# Mutating a minibinder against PTS sugar transporter subunit IIA

The target was PTS sugar transporter subunit IIA from Mammaliicoccus.

Target sequence: MELKTKLNNKDDLLKFLNTQLKKRDLIHSGFIDSVEEREQHASTAYGNLVAIPHPVMPLAKQTFIYMITMEKPIAWDDKEVQIVFCLGLKKNTTINLEKMYQNLTDIINDYTKVLKLIEADTEEQFHKVFSP

Starting binder sequence: MLTENEEKLGEFKADLIFQQLSEEAIEESREAYKKYGGAEAVRRLLKILKKYEDRMSEQDARLLREIERIIEEAERR

Modelled complex:
Amino acid sequence: MELKTKLNNKDDLLKFLNTQLKKRDLIHSGFIDSVEEREQHASTAYGNLVAIPHPVMPLAKQTFIYMITMEKPIAWDDKEVQIVFCLGLKKNTTINLEKMYQNLTDIINDYTKVLKLIEADTEEQFHKVFSP
Amino acid sequence: MLTENEEKLGEFKADLIFQQLSEEAIEESREAYKKYGGAEAVRRLLKILKKYEDRMSEQDARLLREIERIIEEAERR
């Protein structure tokens, strides 16, 4: 995860994300292109400063949620975003998708929790709020 | 009518289901369709995924077409 980054716009964030995911060997070639294709269909900024970019194709080598917070909100289509949850699902993942979906939507709908996540200075602080 | 955010979250759930393209994912697609009332949301995702059909395995392409048939059947109701 990357806390309080100095990213200034959506395009820079997606480039940073691609670099980080490749460095960690989390994605196959084409992952970020699939994410960008999905963004062009409909924005994944869901309000309350949250975006959840994800691909349409199962191009992750492992199931992951890669978390980024920014020092300041950035413009993301017609909304502002300060926290990003990038999802990758491995083909035939064993993760409970319904539980993951509910956890993320609960965060999106709880602005106080979103602010606490954005304010976190350490991964430990972040996880105490994200996974209490 | 669903709010804009509820429609976008329904599309998000459909995205997660479709990435798993399996018999389980087909069944989850049926439930997502019923729950969200959104043949349109699922159809939009299928339109995107069909651009990648030639990069899929033959098994995955078959499963994608099966999901498409489920949506077409539901639209006739």

All structures and binding effects described here were computed, not measured.

## Candidate 1

Mutating the binder from L to N at position 9, F to I at position 12 and K to R at position 51 seemed to diminish predicted affinity sharply. In the starting design, which served as the template, L9 on helix 1 lay against target Y46 and T105, while F12 sat among target Y46, I52, H54, L87, Y101 and L104. On helix 3, K51 formed a salt bridge with target E37.

The candidate could not be placed reliably on the target. Arginine preserves the charge of lysine, so the loss of hydrophobic bulk on helix 1 was the likelier cause, although no mutation was tested alone.

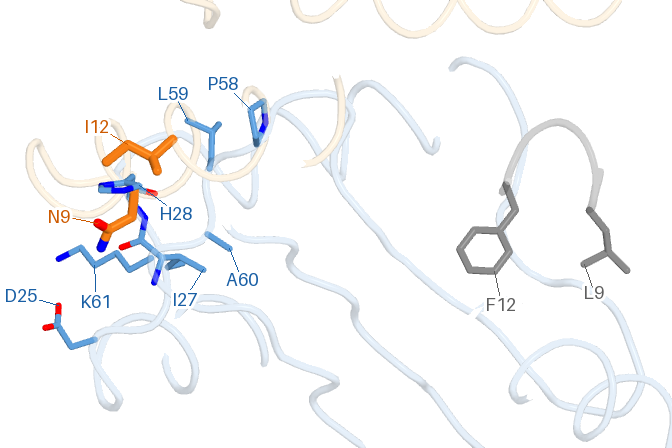
F to I at position 12 and L to N at position 9, overlaid on the template's pose with target residues including I27, H28 and P58; old side chains are gray, new ones orange and target residues blue. Throughout, dashed lines are the polar contacts of just the one model drawn; a bond that most other predictions lack is treated as absent in the text.

## Candidate 2

Given F to W at position 12, L to Q at position 21 and Y to Q at position 36, the binder was predicted to bind far worse. In the template's loops, L21 only grazed target K91, and Y36 had no lasting contact. No dependable arrangement of the new complex emerged. Tryptophan may have been too large for the pocket around binder F12, or the loop mutations may have unsettled the fold.

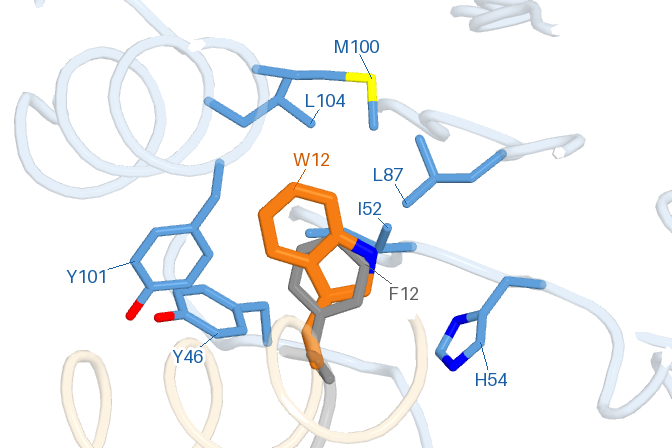
F to W at position 12, with target Y46, I52, H54, L87 and Y101.

## Candidate 3

With N to Q at position 5, L to I at position 16 and Q to S at position 59, the computed strength of binding grew greatly. On helix 1, Q5 rested against target Y46, which the shorter asparagine had only brushed. Binder L16 had touched target L89, M100 and Y101; isoleucine kept L89 and Y101 and exchanged M100 for L87 and L97. Position 59 on helix 4, previously clear of the target, came just within reach of its N96 and E98.

The whole binder shifted, and its E4 gained a salt bridge with target K79. Isoleucine's branching plausibly suited this leucine-rich patch, but the credit belonged to the mutations jointly. This candidate became the template.

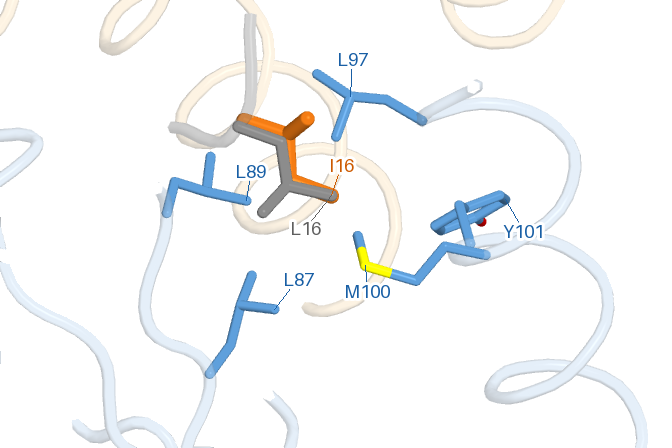
L to I at position 16, with target L87, L89, L97, M100 and Y101.

## Candidate 4

In the modelled complex, the candidate with K to M at position 8, L to M at position 9 and R to K at position 30 bound far less favorably than the template. Binder K8 had hydrogen-bonded to the backbone of target S43, and both K8 and L9 had leaned on target Y46. On helix 2, R30 had paired with target E37 and touched V56.

The candidate's placement was too uncertain to read contacts from. Methionine cannot replace lysine as a hydrogen-bond donor, which offered one possible explanation.

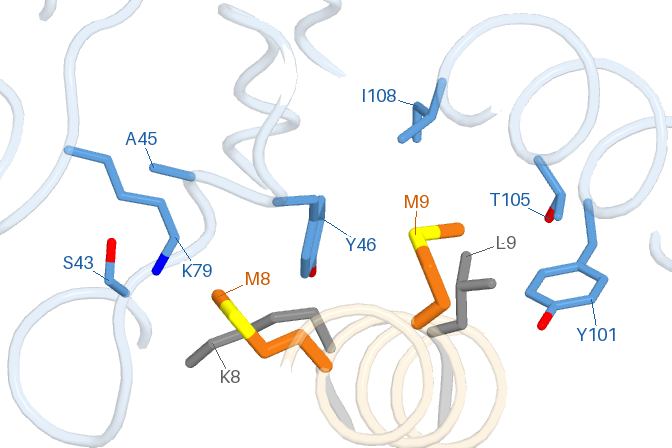
L to M at position 9 and K to M at position 8, with target S43, Y46, Y101 and T105.

## Candidate 5

When it came to I to Y at position 16, D to L at position 60 and R to N at position 62, predicted binding got much worse. Binder I16 had nestled among the target's leucines, while on helix 4, D60 had skimmed target L97 and R62 had formed a salt bridge with target E98. The candidate found no convincing binding position. A bulky tyrosine may have crowded the leucine patch, and neutral asparagine could not have kept the salt bridge.

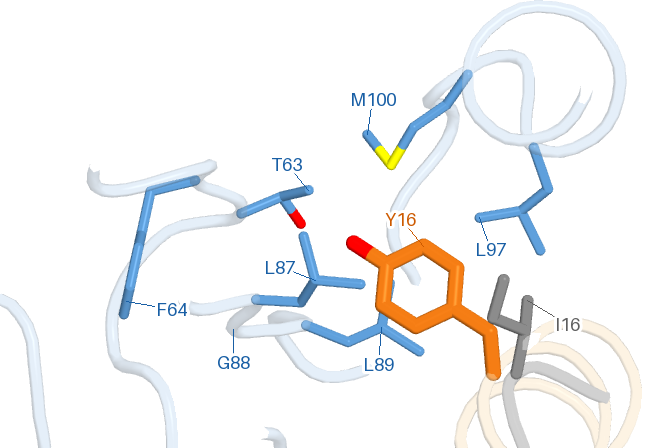
I to Y at position 16, with target L87, L89, L97 and M100.

## Candidate 6

The mutation of D to E at position 60 left predicted affinity about the same. The longer side chain made fuller contact with target L97, and binder Q20 settled against target T93, but binder I16 lost touch with target Y101. These small changes may have cancelled out, and the mutation was not kept.

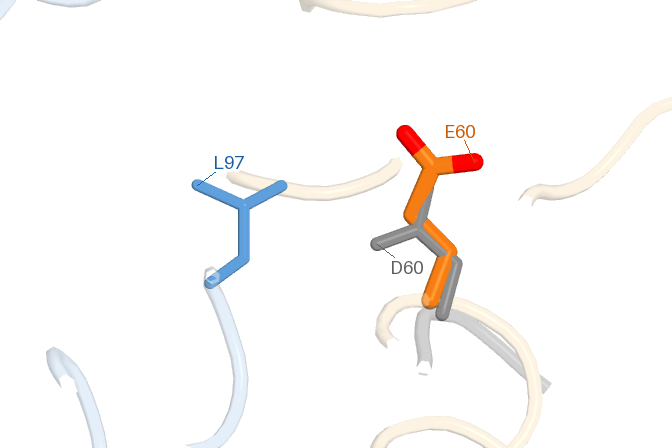
D to E at position 60, with target L97.

## Candidate 7

S to L at position 29 seemed to diminish computed affinity severely. Neither residue at this helix 2 site made lasting contact with the target, so direct contacts did not explain the result. Elsewhere, binder Y33 lost its hydrogen bond to target R38 and binder Q5 left target Y46, though other contacts formed. Leucine's extra bulk may have altered how the binder's helices fitted together.

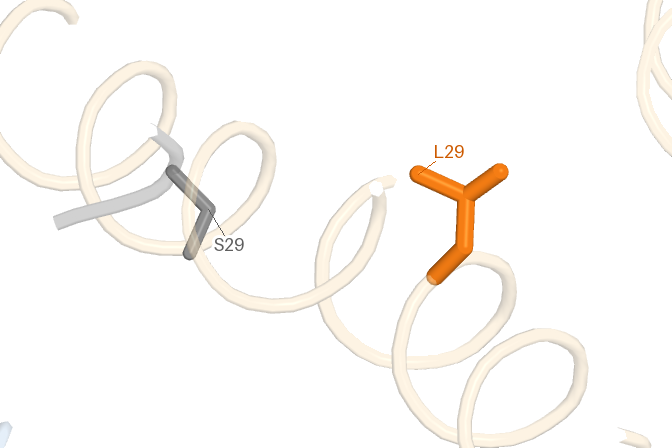
S to L at position 29, with the template overlaid on the new pose and no target residue near enough to draw.

## Candidate 8

Given S to G at position 59, the binder was expected to bind worse. Serine had lightly touched target N96 and E98, and glycine retained only the faint contact with E98. So small a difference explained little. Glycine's flexibility makes it a poor helix former, and it may have loosened helix 4.

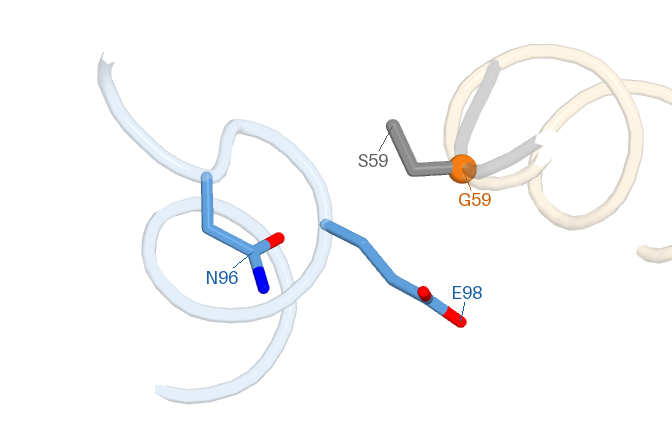
S to G at position 59, with target N96 and E98.

## Candidate 9

For L to W at position 9, Q to L at position 20 and R to M at position 30, the predicted strength of binding shrank greatly. Tryptophan reached target I52 and I108 but gave up Y46. Binder L20 stayed against target L97 without glutamine's hydrogen bond to the T93 backbone, and binder M30 lay along target E37, H41 and V56 without arginine's salt bridge. The added hydrophobic contact apparently failed to repay the lost polar interactions, though the individual costs could not be separated.

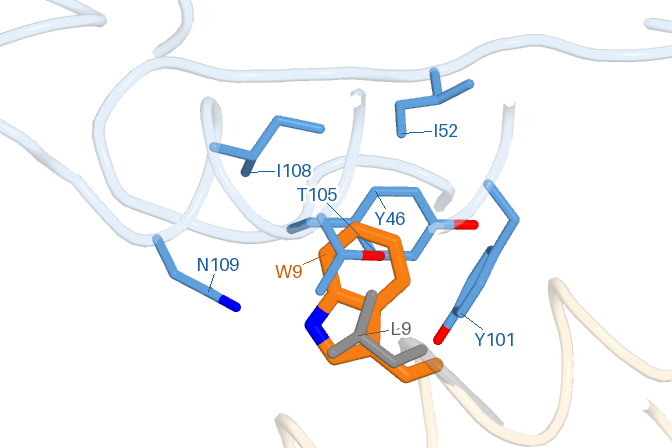
L to W at position 9, with target Y46, I52, Y101, T105 and I108.

## Candidate 10

The candidate with K to Q at position 8 was modelled as binding far less favorably than the template. Glutamine kept lysine's contacts with target S43 and Y46 and even added a hydrogen bond to the A45 backbone. However, the binder shifted, separating its I16 from target L87 and breaking the salt bridge between its R30 and target E37. Lysine's length or charge may have helped to seat the binder as a whole.

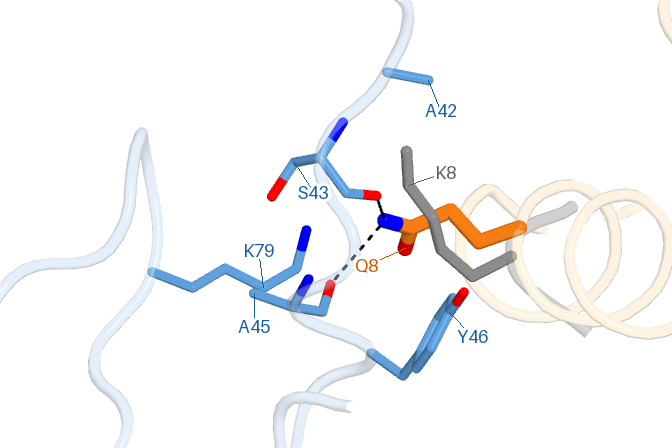
K to Q at position 8, with target S43, A45, Y46 and K79.

## Candidate 11

With E to I at position 7, predicted binding got better. Neither side chain engaged the target steadily, but the neighbors on helix 1 rearranged. Binder Q5 traded its packing against target Y46 for a hydrogen bond to that residue's backbone, and binder K8 switched from the backbone of target S43 to that of A45. These exchanges gave no clear reason for the gain, which was presumably indirect. The candidate became the template.

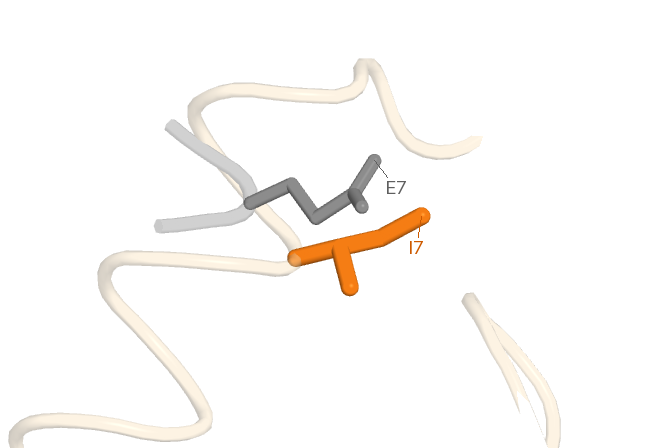
E to I at position 7, with no target residue near enough to draw.

## Candidate 12

The mutation of E to Q at position 66 had little effect on predicted affinity. On helix 4, E66 had sat close to the similarly charged target E98, whereas glutamine made only glancing contact with E98 and Y101. Any repulsion was probably weak to begin with, and the template kept its glutamate.

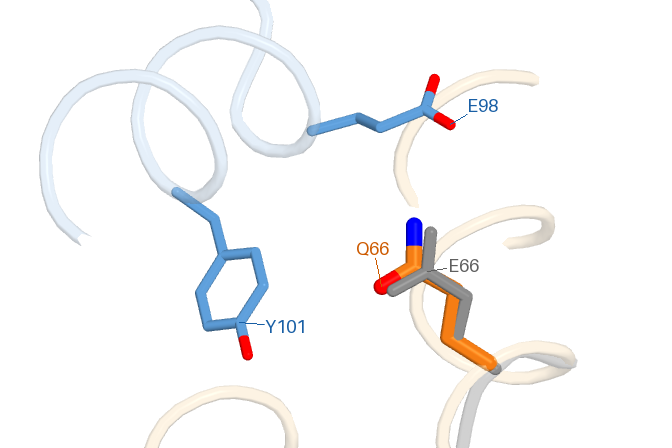
E to Q at position 66, with target E98 and Y101.

## Candidate 13

D to Y at position 15, Q to V at position 19 and R to T at position 30 together seemed to diminish predicted affinity steeply. On helix 1, D15 had formed a salt bridge with target R38 and a hydrogen bond with H54, while Q19 had bonded to the backbone of target P55. Tyrosine and valine still touched the target, both reaching its L89, but made none of those bonds. Binder T30 kept target V56 and lost the salt bridge to E37. As in candidate 9, packing appeared a poor substitute for matched polar partners.

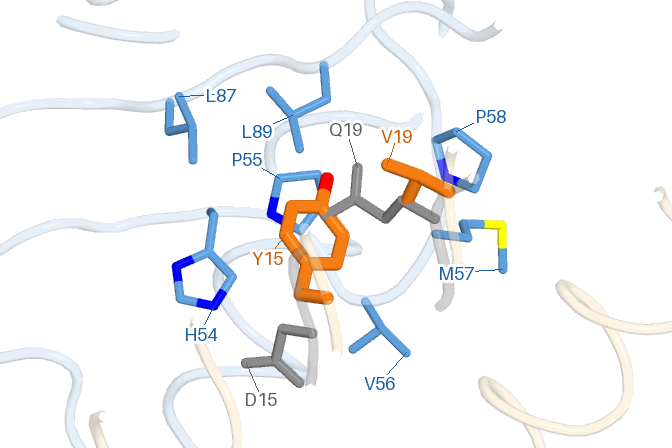
Q to V at position 19 and D to Y at position 15, with target H54, P55, P58 and L89.

## Candidate 14

Given F to E at position 12, S to L at position 59 and L to Y at position 63, the binder was predicted to bind far worse. Of the target pocket around phenylalanine, glutamate retained only I52 and Y101. On helix 4, L59 gained contact with target L97 while Y63 lost it. Putting a charge into a largely hydrophobic pocket was the likeliest problem, although the other mutations may have contributed.

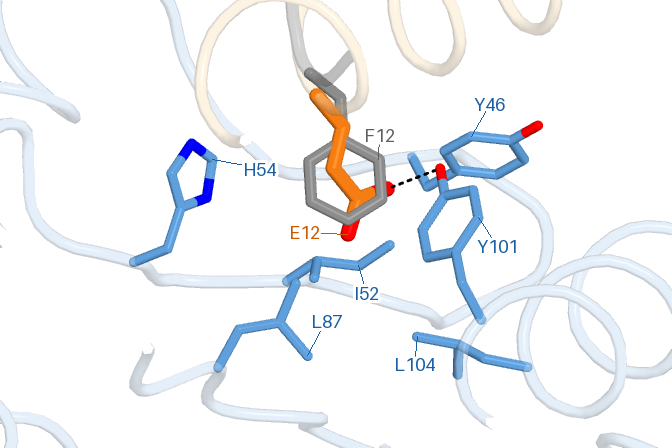
F to E at position 12, with target Y46, I52, H54, L87, Y101 and L104.

## Candidate 15

For E to Q at position 11, the computed strength of binding persisted at about the template's level. The salt bridge from this helix 1 residue to target R38 gave way to slight contact with R38 and A42. Binder D15 also paired with that arginine in the template, which may have made E11 dispensable. The mutation was not carried forward.

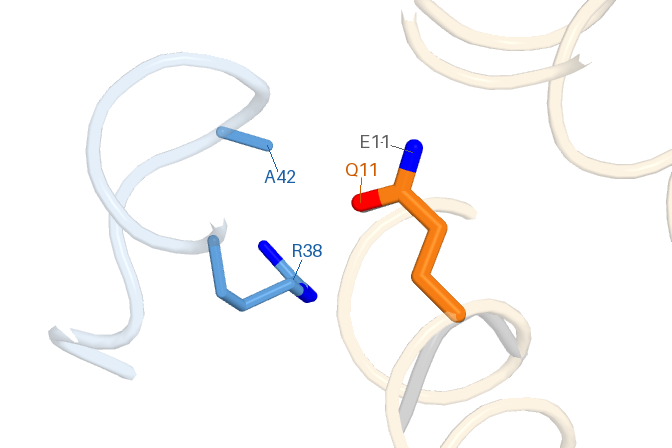
E to Q at position 11, with target R38 and A42.

## Candidate 16

In the modelled complex, the candidate with L to E at position 9 and K to R at position 13 bound more favorably than the template. Glutamate preserved leucine's packing against target Y46 and added hydrogen bonds to Y46 and Y101. One helical turn along, arginine still lay against target Y101, though without lysine's hydrogen bond. Binder Q5 also formed new hydrogen bonds with target Y46 and N109.

Tyrosine hydroxyls are good partners for a carboxylate, which made E9 a plausible contributor, but its effect was not separated from that of R13. Both mutations entered the template.

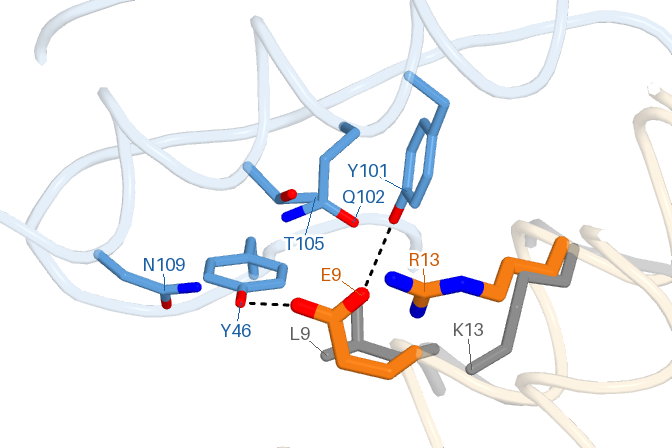
L to E at position 9 and K to R at position 13, with target Y46, Y101, Q102, T105 and N109.

## Candidate 17

When it came to S to D at position 22, predicted binding got much worse. The serine sat in the loop after helix 1 without any persistent target contact, and the candidate could not be positioned with confidence, so contacts offered no explanation. Aspartate may have changed the loop's shape and with it the arrangement of the adjoining helices.

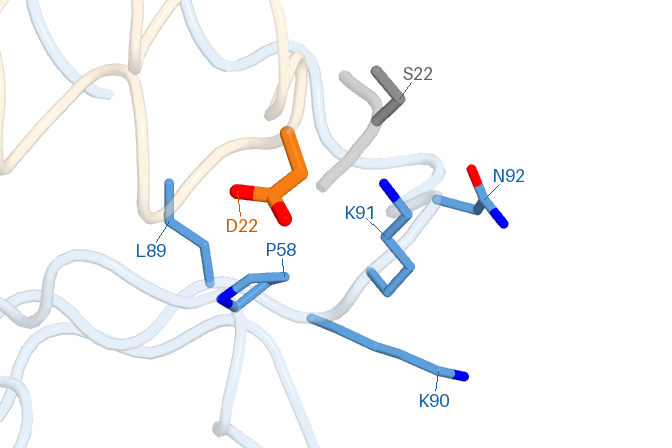
S to D at position 22, overlaid on the template's pose, with target P58, L89, K90, K91 and N92.

## The final design and what the predictions favored

The best design was candidate 16, which was predicted to bind far better than the starting binder and had a confidently modelled interface. It carried N to Q at position 5, E to I at position 7, L to E at position 9, K to R at position 13, L to I at position 16 and Q to S at position 59.

Final binder sequence: MLTEQEIKEGEFRADIIFQQLSEEAIEESREAYKKYGGAEAVRRLLKILKKYEDRMSESDARLLREIERIIEEAERR

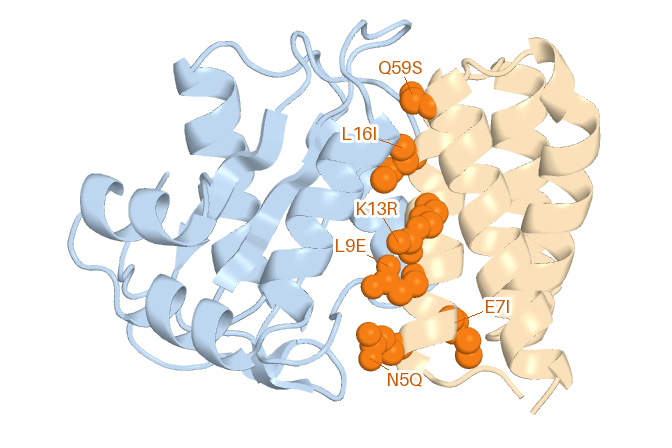
The final complex, with the target pale blue, the binder pale orange and side chains that differ from the start as orange spheres.

The predictions favored an interface carried by helix 1, with a closely fitted hydrophobic center. That meant phenylalanine at position 12, among target Y46, I52, H54 and Y101, and a compact aliphatic residue such as isoleucine at position 16, against target L87, L89 and L97.

Around that center, they favored polar side chains with specific partners. Binder Q5 and E9 addressed the target's tyrosines, binder D15 engaged target R38 and H54, and binder K8, Q19 and Q20 bonded to backbone in the target's loops. From the other helices, R30 and R62 paired with target E37 and E98, respectively, supported by packing from binder I26, Y33 and L63. Much of this evidence came from grouped mutations, although lysine was clearly preferred to glutamine at position 8 in isolation.

Conservative mutations at binder positions 11, 60 and 66 made little predicted difference. The predictions argued against resizing or charging the hydrophobic center and against trading its polar neighbors for extra packing. They also disfavored aspartate at position 22, leucine at position 29 and glycine at position 59, where serine was the better choice despite making little or no contact with the target.